# Nanobody swaps against a DUF1573 protein

The target was a DUF1573 domain-containing protein from Butyricimonas, possibly a single domain of it: MKLSISYIIILMQCYFLCSCDYIQKKQITTNSQESIPISNLKWKNKIYDFQKVRQDTIITARYTFYNTGDKDLIIQYVNPDCNCTTYQLSKKMIPVNDSAYIELSLNTKNKIGKQHLYTTIKANTKAQMYKLILKGYVEHH

The starting binder was a nanobody of 114 residues: QVQLQESGGGLVQAGGSLRLSCAASGSNFSTALMGWYRQAPGKQREFVAISFGRKLDYAGSVKGRFTISRDNAKNTVYLQMNSLEPEDTAVYYCNVLRRASEYWGQGTQVTVSA

Here is the predicted structure of the unmutated complex.
Amino acid sequence: MKLSISYIIILMQCYFLCSCDYIQKKQITTNSQESIPISNLKWKNKIYDFQKVRQDTIITARYTFYNTGDKDLIIQYVNPDCNCTTYQLSKKMIPVNDSAYIELSLNTKNKIGKQHLYTTIKANTKAQMYKLILKGYVEHH
Amino acid sequence: QVQLQESGGGLVQAGGSLRLSCAASGSNFSTALMGWYRQAPGKQREFVAISFGRKLDYAGSVKGRFTISRDNAKNTVYLQMNSLEPEDTAVYYCNVLRRASEYWGQGTQVTVSA
């Protein structure tokens, strides 16, 4: 009795296709409709002005915020507009009535003159997106 | 709608004191974020003080001189301003945030003469 290689290949592809459909369905479901409950955020400050510094100074700026909603506040991402800025986030999930901060660090090694840098924040709030501003002047070393 | 009324501003000599009040009309604000911001001519509005839950927070430039407090029975937040400096001259705004709604007062002028 000869089993056709064509039937074996078809059965294996059906198995593979079913697995792909399951994975795709799970991925689509996760991406399309699962929403995080909406909370609310109050920034203490969105602008940090370091005034004037000499080149090669590391600027550290803290942006404090409060969960003023009735759900957990979730910082979904933090995106500085250049590689010269790094960040630390004190908490990713902020309980109701609590506070947190984002700390930006700017390396001025390759910076001269007026600076006006943005960092984008996404959170589970009605506004969703926020811009933090880091500004000042870098003097020649 | 919620209305905020600031009072207690005015003209004072350097070294003097003022007490700002902000009364919120409407329902209970005991769980609200209440605070003070200020704006000097030609500058952006800046943070002064916040009261939220058990947290009190102050701008570095006013810490030790200004004290925020609140009377929840009166829906009122206060800013005690001591050792005033000419640099404190600004319009002071009351800010209240409750249940995702943000409210601002119309502002009260504080002028500190040298």
């Amino acid at each position: 009795m000869k089993l056709s290689i064509s039937y074996i290949i078809i059965l294996m592809q059906c198995y593979f296709l079913c697995s792909c459909d399951y994975i795709q369905k799970k991925q689509i479901t996760t991406n399309s409709q699962e929403s995080i409950p909406i909370s609310n955020l109050k920034w203490k400050n969105k602008i940090y002005d370091f005034q004037k510094v000499r080149q090669d100074t590391i600027i550290t700026a803290r942006y404090t915020f409060y969960n003023t909603g009735d759900k957990d506040l979730i910082i979904q991402y933090v995106n500085p507009d250049c590689n010269c800025t790094t960040y630390q986030l004190s908490k990713k999930m902020i309980p109701v009535n609590d506070s947190a901060y984002i700390e930006l660090s700017l390396n001025t090694k390759n910076k001269i003159g007026k600076q006006h840098l943005y960092t984008t924040i996404k959170a589970n709030t009605k506004a969703q997106m926020y811009k933090l501003i880091l500004k000042g002047y870098v003097e020649h070393h | 709608q919620v209305q905020l009324q600031e009072s207690g501003g005015g003209l004072v000599q350097a070294g003097g004191s003022l007490r700002l009040s902000c009364a919120a009309s409407g329902s209970n604000f005991s769980t609200a974020l209440m605070g003070w911001y200020r704006q000097a001519p030609g500058k952006q509005r800046e943070f002064v003080a916040i009261s939220f839950g058990r947290k009190l927070d102050y701008a570095g430039s006013v810490k030790g001189r200004f004290t925020i407090s609140r009377d929840n029975a009166k829906n009122t937040v206060y800013l005690q301003m001591n050792s005033l400096e000419p640099e404190d001259t600004a319009v002071y705004y009351c800010n209240v945030l409750r249940r995702a709604s943000e409210y601002w007062g119309q502002g009260t002028q504080v002028t500190v003469s040298a």

The site lay across several target strands and their adjoining loops. Target Lys42 and Lys44 offered positive charges, while Tyr66 and Thr68 provided a surface for nonpolar packing. The nanobody met them with its three binding loops, CDR1 to CDR3, and part of its framework. Residues are numbered sequentially along each chain, not by an antibody scheme.

All structures and effects on binding were computed rather than measured, so they may be mistaken. Each trial was made from, and compared with, the working design, meaning the best sequence up to that point.

## Trial 1: F52L and Y58N

Swapping in F52L and Y58N, both in CDR2, made predicted affinity far lower. Binder Phe52 had rested against target Tyr66, Asn67, Thr68 and Asn97, whereas binder Tyr58 only grazed target Lys44. The variant had no reliable binding arrangement, so its new contacts were unknown. Leucine may have covered the patch less well than a flat ring, but the paired swaps could not be separated.

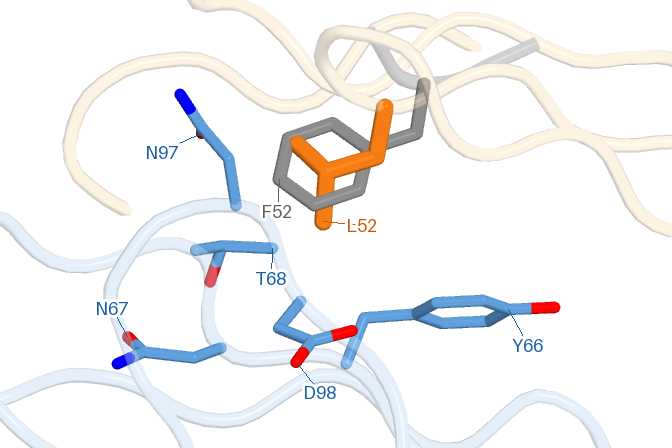
F52L is shown with the old side chain in gray, the new one in orange, and target Tyr66, Asn67, Thr68, Asn97 and Asp98 in blue. Each close-up shows one of several predicted models, with close polar atoms joined by dashes; the text counts only contacts that most of the models share.

## Trial 2: D57Q and L97Y

The variant carrying D57Q and L97Y ranked far lower than the start and could not be placed with confidence. Asp57, in CDR2, had formed a salt bridge with target Lys44 and a hydrogen bond to target Tyr66. Leu97, in CDR3, had lain against target Lys42 and Thr68. Glutamine removed a negative charge and tyrosine added bulk, and either could have been responsible.

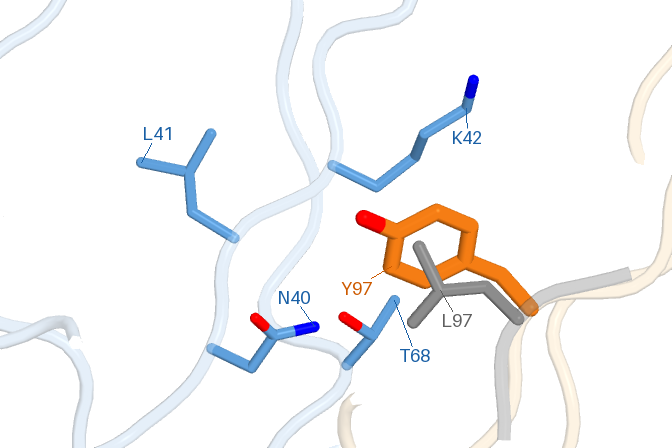
L97Y is shown beside target Asn40, Leu41, Lys42 and Thr68.

## Trial 3: Y58L and N95D

Together, Y58L and N95D were predicted to strengthen binding. In CDR3, Asn95 had made a hydrogen bond to target Lys42, and Asp95 replaced it with a salt bridge. Aspartate has nearly the shape of asparagine, so it can add electrostatic attraction without needing more room. Binder position 58 went from a glancing contact with target Lys44 to no persistent contact, while framework Tyr37 gained a hydrogen bond to the backbone of target Trp43.

The new charge pair was a plausible explanation, although neither swap was tested alone. Both entered the working design.

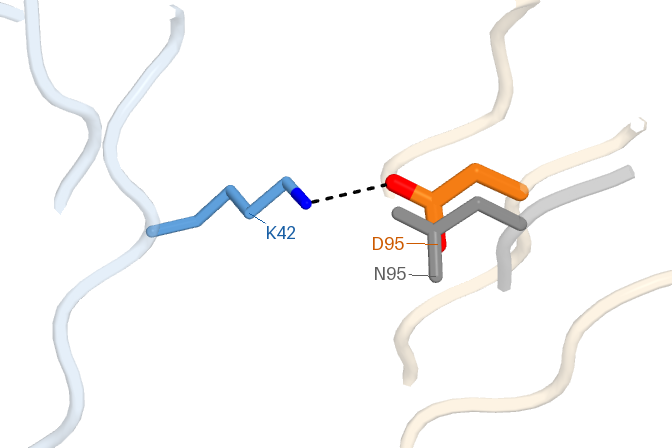
N95D is shown with target Lys42.

## Trial 4: D57E

On its own, D57E ranked lower than the new working design. Binder Asp57 had engaged both target Lys44 and Tyr66, but the glutamate variant gave no dependable picture of the complex. Because the charge was unchanged, the result suggested that reach mattered: an extra methylene group may have carried the carboxylate away from the spot where it could serve both partners.

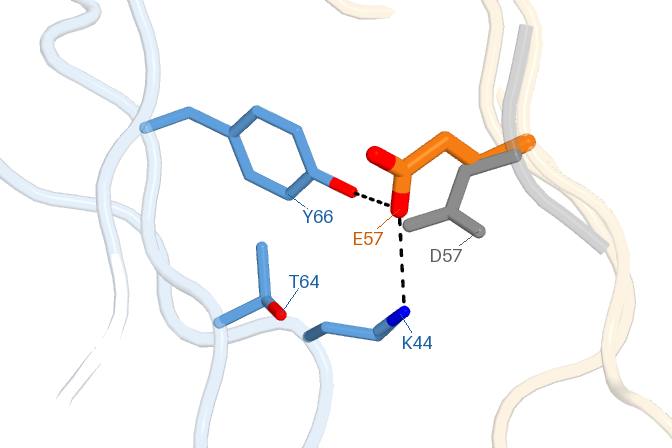
D57E is shown near target Lys44, Thr64 and Tyr66.

## Trial 5: F52Y and D95S

The combination of F52Y and D95S was expected to hurt binding greatly, and its position on the target was uncertain. Serine could not preserve the salt bridge between binder Asp95 and target Lys42. Tyrosine, meanwhile, added a hydroxyl to a binder ring already in contact with target Tyr66 through Thr68. The cost may have come from lost charge, an awkwardly placed polar group, or both.

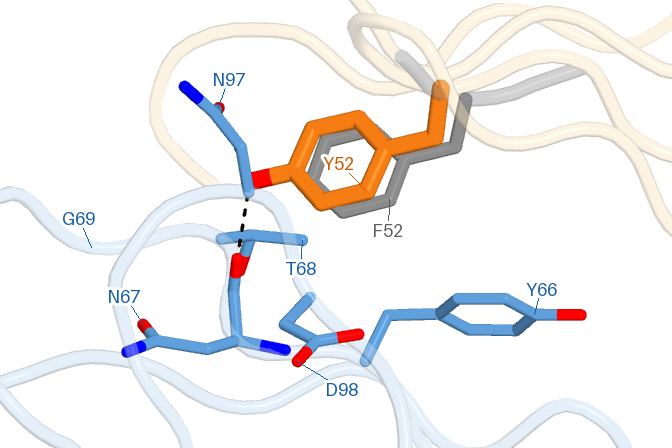
F52Y is shown among target Tyr66, Asn67, Thr68, Gly69, Asn97 and Asp98.

## Trial 6: I50T

Predicted affinity was much lower with the single swap I50T. Ile50, in CDR2, had leaned on the ring of target Tyr66, and no trustworthy complex emerged with threonine there. Threonine branches like isoleucine but is smaller and carries a hydroxyl, so this position probably needed a larger nonpolar surface against the ring.

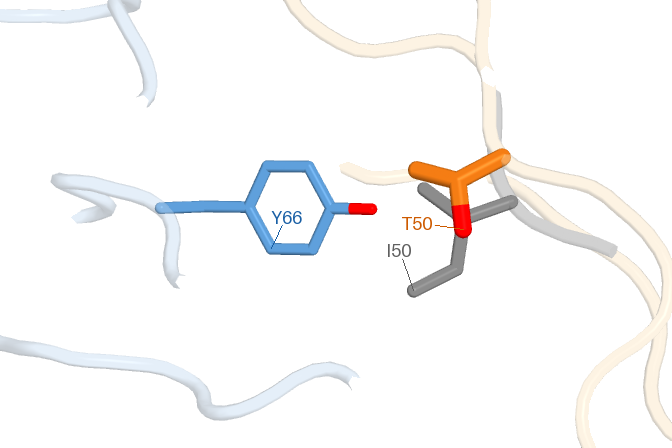
I50T is shown next to target Tyr66.

## Trial 7: L33I and F52Y

With L33I and F52Y, the nanobody underperformed badly in silico. Leu33, in CDR1, had nestled against target Lys42, Tyr66 and Thr68, sharing the last two with binder Phe52. Isoleucine moved the branch closer to the backbone, and tyrosine lengthened the aromatic side chain. Either might have disturbed this shared packing, though the variant's structure was too uncertain to show how.

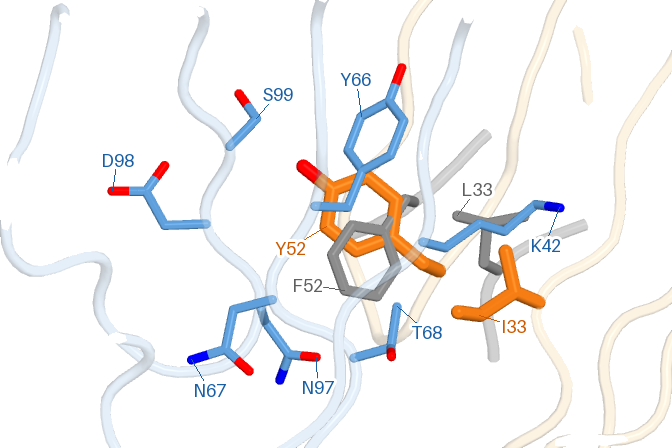
F52Y and L33I are shown with target residues including Lys42, Tyr66, Thr68 and Asn97.

## Trial 8: L33F and D57S

Pairing L33F with D57S was predicted to weaken binding sharply, and left the binding geometry unresolved. Phenylalanine put a rigid ring where the binder's leucine had fitted among target Lys42, Tyr66 and Thr68. Serine removed the charge that had paired with target Lys44. Crowding and the loss of the salt bridge were both reasonable suspects.

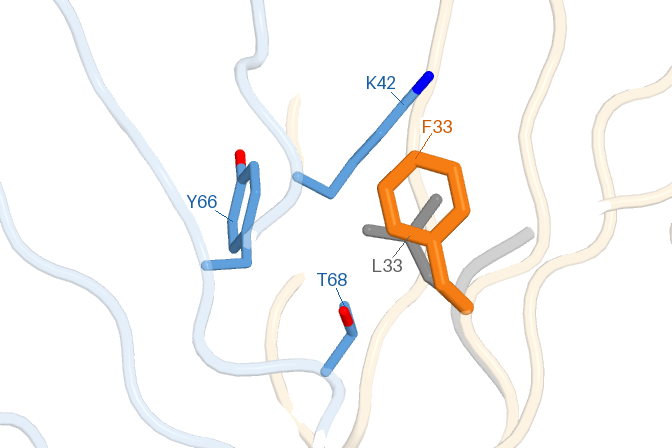
L33F is shown beside target Lys42, Tyr66 and Thr68.

## Trial 9: L33W

L33W alone ranked far below the working design. No convincing arrangement replaced the leucine's contacts with target Lys42, Tyr66 and Thr68. Here the loss could be assigned to binder position 33, where tryptophan's double ring was probably too large. Extra hydrophobic surface helps only when its shape fits the space available.

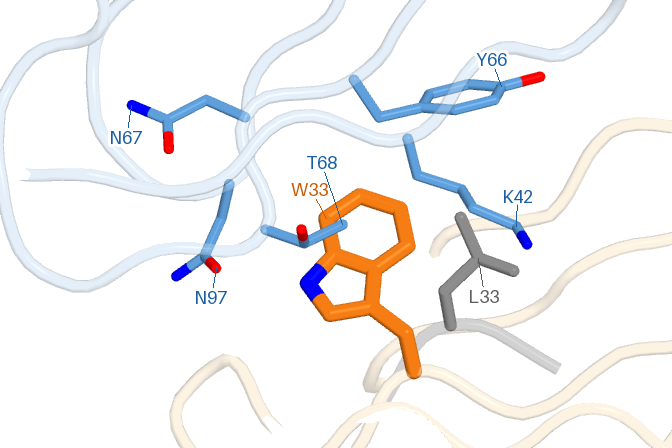
L33W is shown with target Lys42, Tyr66, Asn67, Thr68 and Asn97.

## Trial 10: K55I and L97V

The variant with K55I and L97V outperformed the working design in silico. Lys55, in CDR2, had formed a salt bridge with target Asp98 in the starting complex, but by this stage it simply lay against target Ser99. Ile55 instead packed against target Tyr66 and Asp98, joining the nonpolar binder residues around that tyrosine. In CDR3, the smaller Val97 retained leucine's contacts with target Lys42 and Thr68.

Fuller coverage of target Tyr66 may have explained the gain, although valine could also have contributed. Both swaps were carried forward.

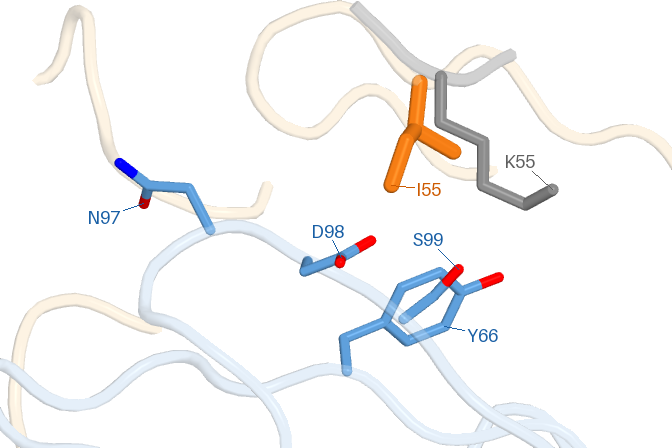
K55I is shown near target Tyr66, Asn97, Asp98 and Ser99.

## Trial 11: L33I and A100S

Introducing L33I and A100S gave far lower predicted affinity, with no well-defined complex. Ala100, in CDR3, had only brushed target Asn40, whereas binder Leu33 sat against target Lys42, Tyr66 and Thr68. A second large loss involving L33I suggested that leucine's particular shape mattered, but on both occasions another swap had accompanied it.

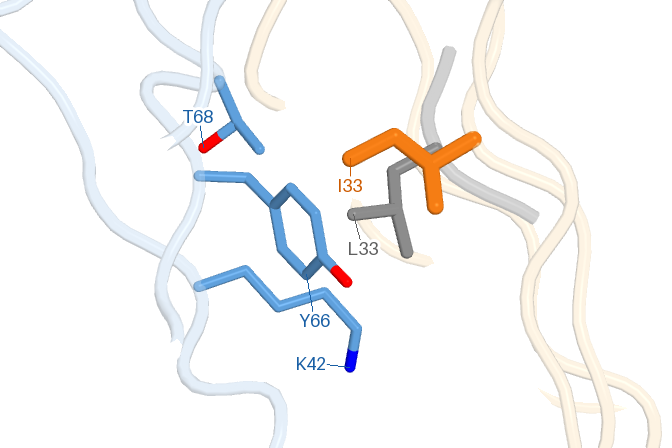
L33I is shown alongside target Lys42, Tyr66 and Thr68.

## Trial 12: D57E and E102R

D57E combined with E102R was expected to hurt binding severely. Glu102, in CDR3, had formed a salt bridge with target Lys42, so arginine put a positive charge in place of that lysine's negative partner. Repulsion was plausible, though no reliable structure was available to show it. D57E, which altered the partner of target Lys44, had already ranked lower alone and may have added to the loss.

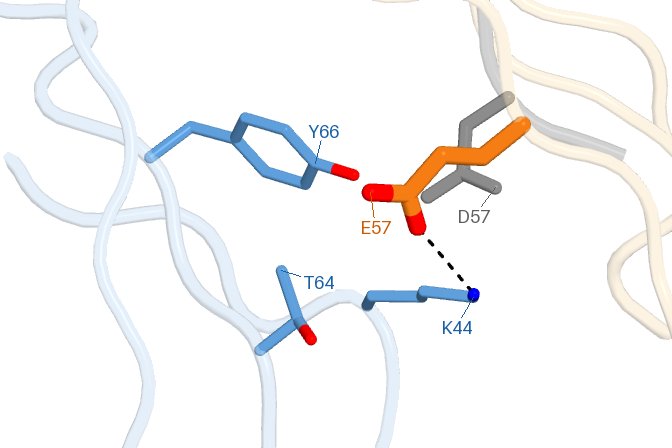
D57E is shown with target Lys44, Thr64 and Tyr66.

## Trial 13: F52G

The swap F52G was predicted to weaken binding greatly. Glycine removed the whole side chain that had spanned target Tyr66, Asn67, Thr68 and Asn97, and the nanobody no longer had a clear placement. The lost packing was the simplest explanation, although glycine's backbone freedom could also have loosened CDR2.

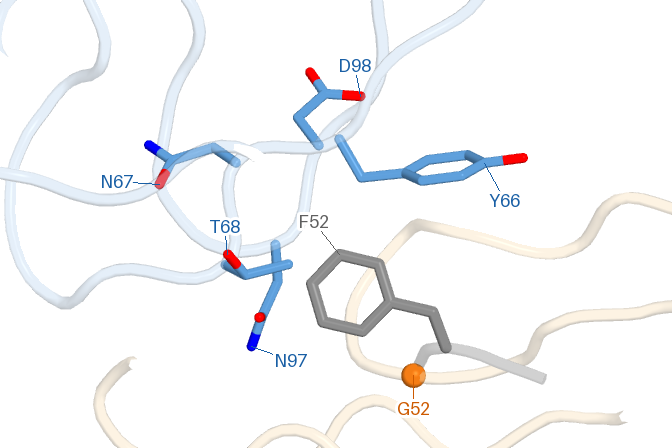
F52G is shown beside target Tyr66, Asn67, Thr68, Asn97 and Asp98.

## Trial 14: R99G

With R99G, in CDR3, predicted affinity was higher. Binder Arg99 had made a salt bridge with target Asp70 and a backbone hydrogen bond to target Asn40. Gly99 gave up the salt bridge, kept the bond to Asn40 and added a backbone hydrogen bond to target Thr68.

Glycine can adopt backbone angles that are difficult for other residues, which may have let the loop settle more snugly. An exposed salt bridge can also be worth little, because water competes for both charges. R99G joined the working design.

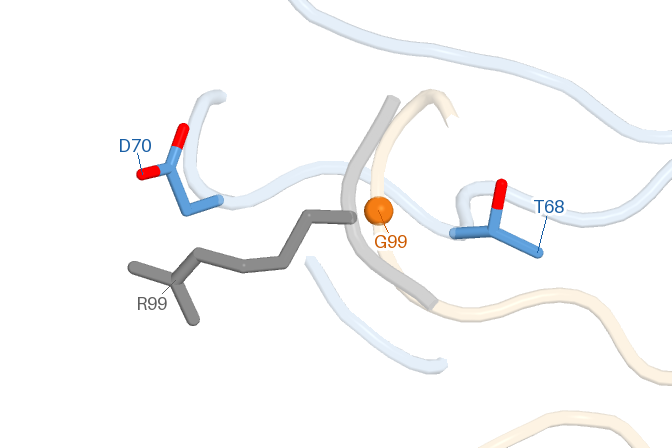
R99G is shown with target Thr68 and Asp70.

## Trial 15: F52N and A100R

The pair F52N and A100R ranked far lower, and its contacts could not be established. Asparagine offered a small polar group in place of the binder ring that had covered target Tyr66 and its neighbors. Arginine added bulk and charge where alanine had scarcely reached target Asn40. The result agreed with a need for phenylalanine at binder position 52, without excluding harm from the arginine.

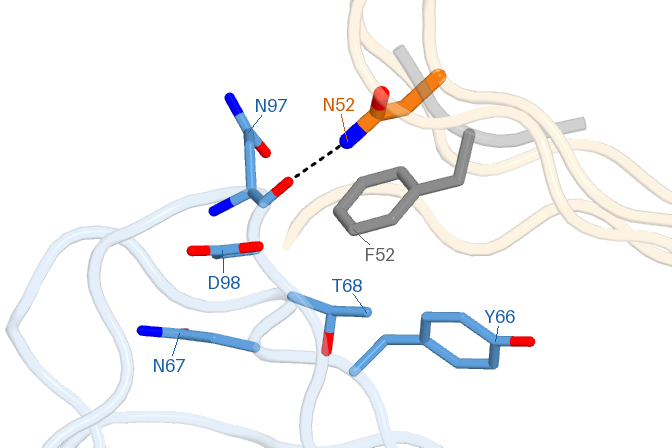
F52N is shown among target Tyr66, Asn67, Thr68, Asn97 and Asp98.

## Trial 16: A100T and E102Q

A100T together with E102Q underperformed by a wide margin in silico, yielding no credible bound arrangement. Glutamine kept roughly the shape of binder Glu102 but lacked the charge for its salt bridge with target Lys42. This suggested that even neutralizing the position was costly, although the branched threonine near target Asn40 could have played a part.

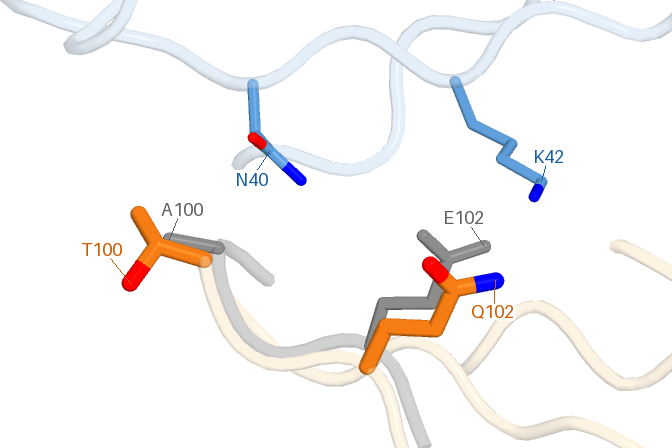
E102Q and A100T are shown near target Asn40 and Lys42.

## Trial 17: I50F and I55V

Predicted affinity fell far below that of the working design with I50F and I55V. Binder Phe50 kept isoleucine's contact with target Tyr66 and also reached target Lys42. However, where binder Ile55 had packed against target Tyr66 and Asp98, the shorter valine only skimmed those residues and nearby Asn97 and Ser99. Binder Gly99 also lost its backbone hydrogen bond to target Thr68.

The larger ring may have shifted the interface while valine loosened its edge. An added contact therefore had to be weighed against changes across the whole site.

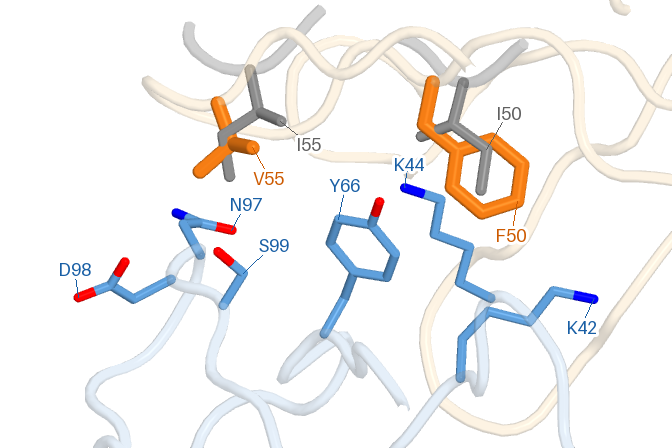
I55V and I50F are shown with target Lys42, Lys44, Tyr66, Asn97, Asp98 and Ser99.

## Trial 18: L33W and V97R

The swaps L33W and V97R were predicted to weaken binding drastically, and the variant's own orientation on the target remained uncertain. Binder Leu33 and Val97 had both rested against target Lys42 and Thr68. Tryptophan had already caused a large loss alone. Arginine might also have crowded or repelled the lysine, but its separate effect was unknown.

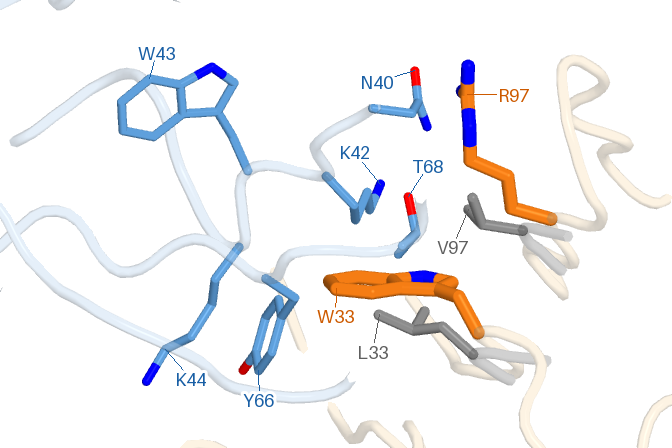
L33W and V97R are shown with the variant superimposed on the working design's pose, beside target Asn40, Lys42, Trp43, Lys44, Tyr66 and Thr68.

## The final design and what the target favored

The best design came from trial 14 and carried K55I, Y58L, N95D, L97V and R99G. It ranked far higher than the start, and its interface was predicted with moderate confidence.

Its sequence was: QVQLQESGGGLVQAGGSLRLSCAASGSNFSTALMGWYRQAPGKQREFVAISFGRILDLAGSVKGRFTISRDNAKNTVYLQMNSLEPEDTAVYYCDVVRGASEYWGQGTQVTVSA

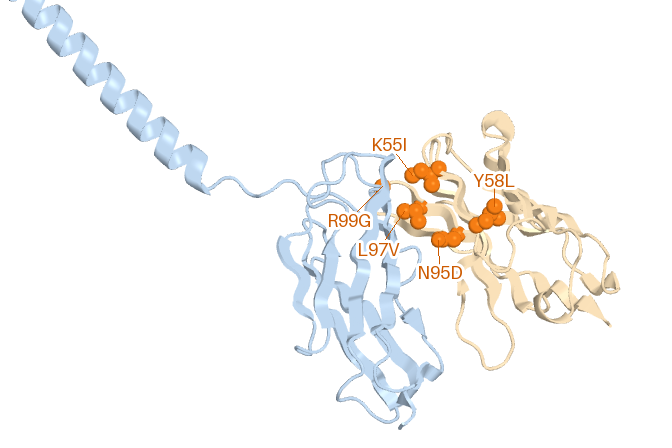
The final complex is shown with the target in pale blue, the binder in pale orange, and the side chains that differ from the start as orange spheres.

The predictions favored acidic partners for the target's lysines: binder Asp95 and Glu102 for Lys42, and binder Asp57 for Lys44. At position 57, aspartate was preferred even to glutamate. Framework Tyr37 and Phe47 lay against the same lysines, though neither was varied.

Around target Tyr66 and Thr68, the predictions favored closely fitted nonpolar side chains, supplied by binder Leu33, Ile50, Phe52, Ile55 and Val97. Glycine at binder position 99 complemented them with backbone hydrogen bonds to target Asn40 and Thr68.

The clearest binder changes to avoid were tryptophan at 33, threonine at 50 and removal of the ring at 52. Paired swaps also argued, less directly, against other replacements at 33 and 52 and against losing the negative charge at 57, 95 or 102. Overall, the modelled target preferred a snug nonpolar patch around its tyrosine, flanked by carboxylates placed to meet its lysines.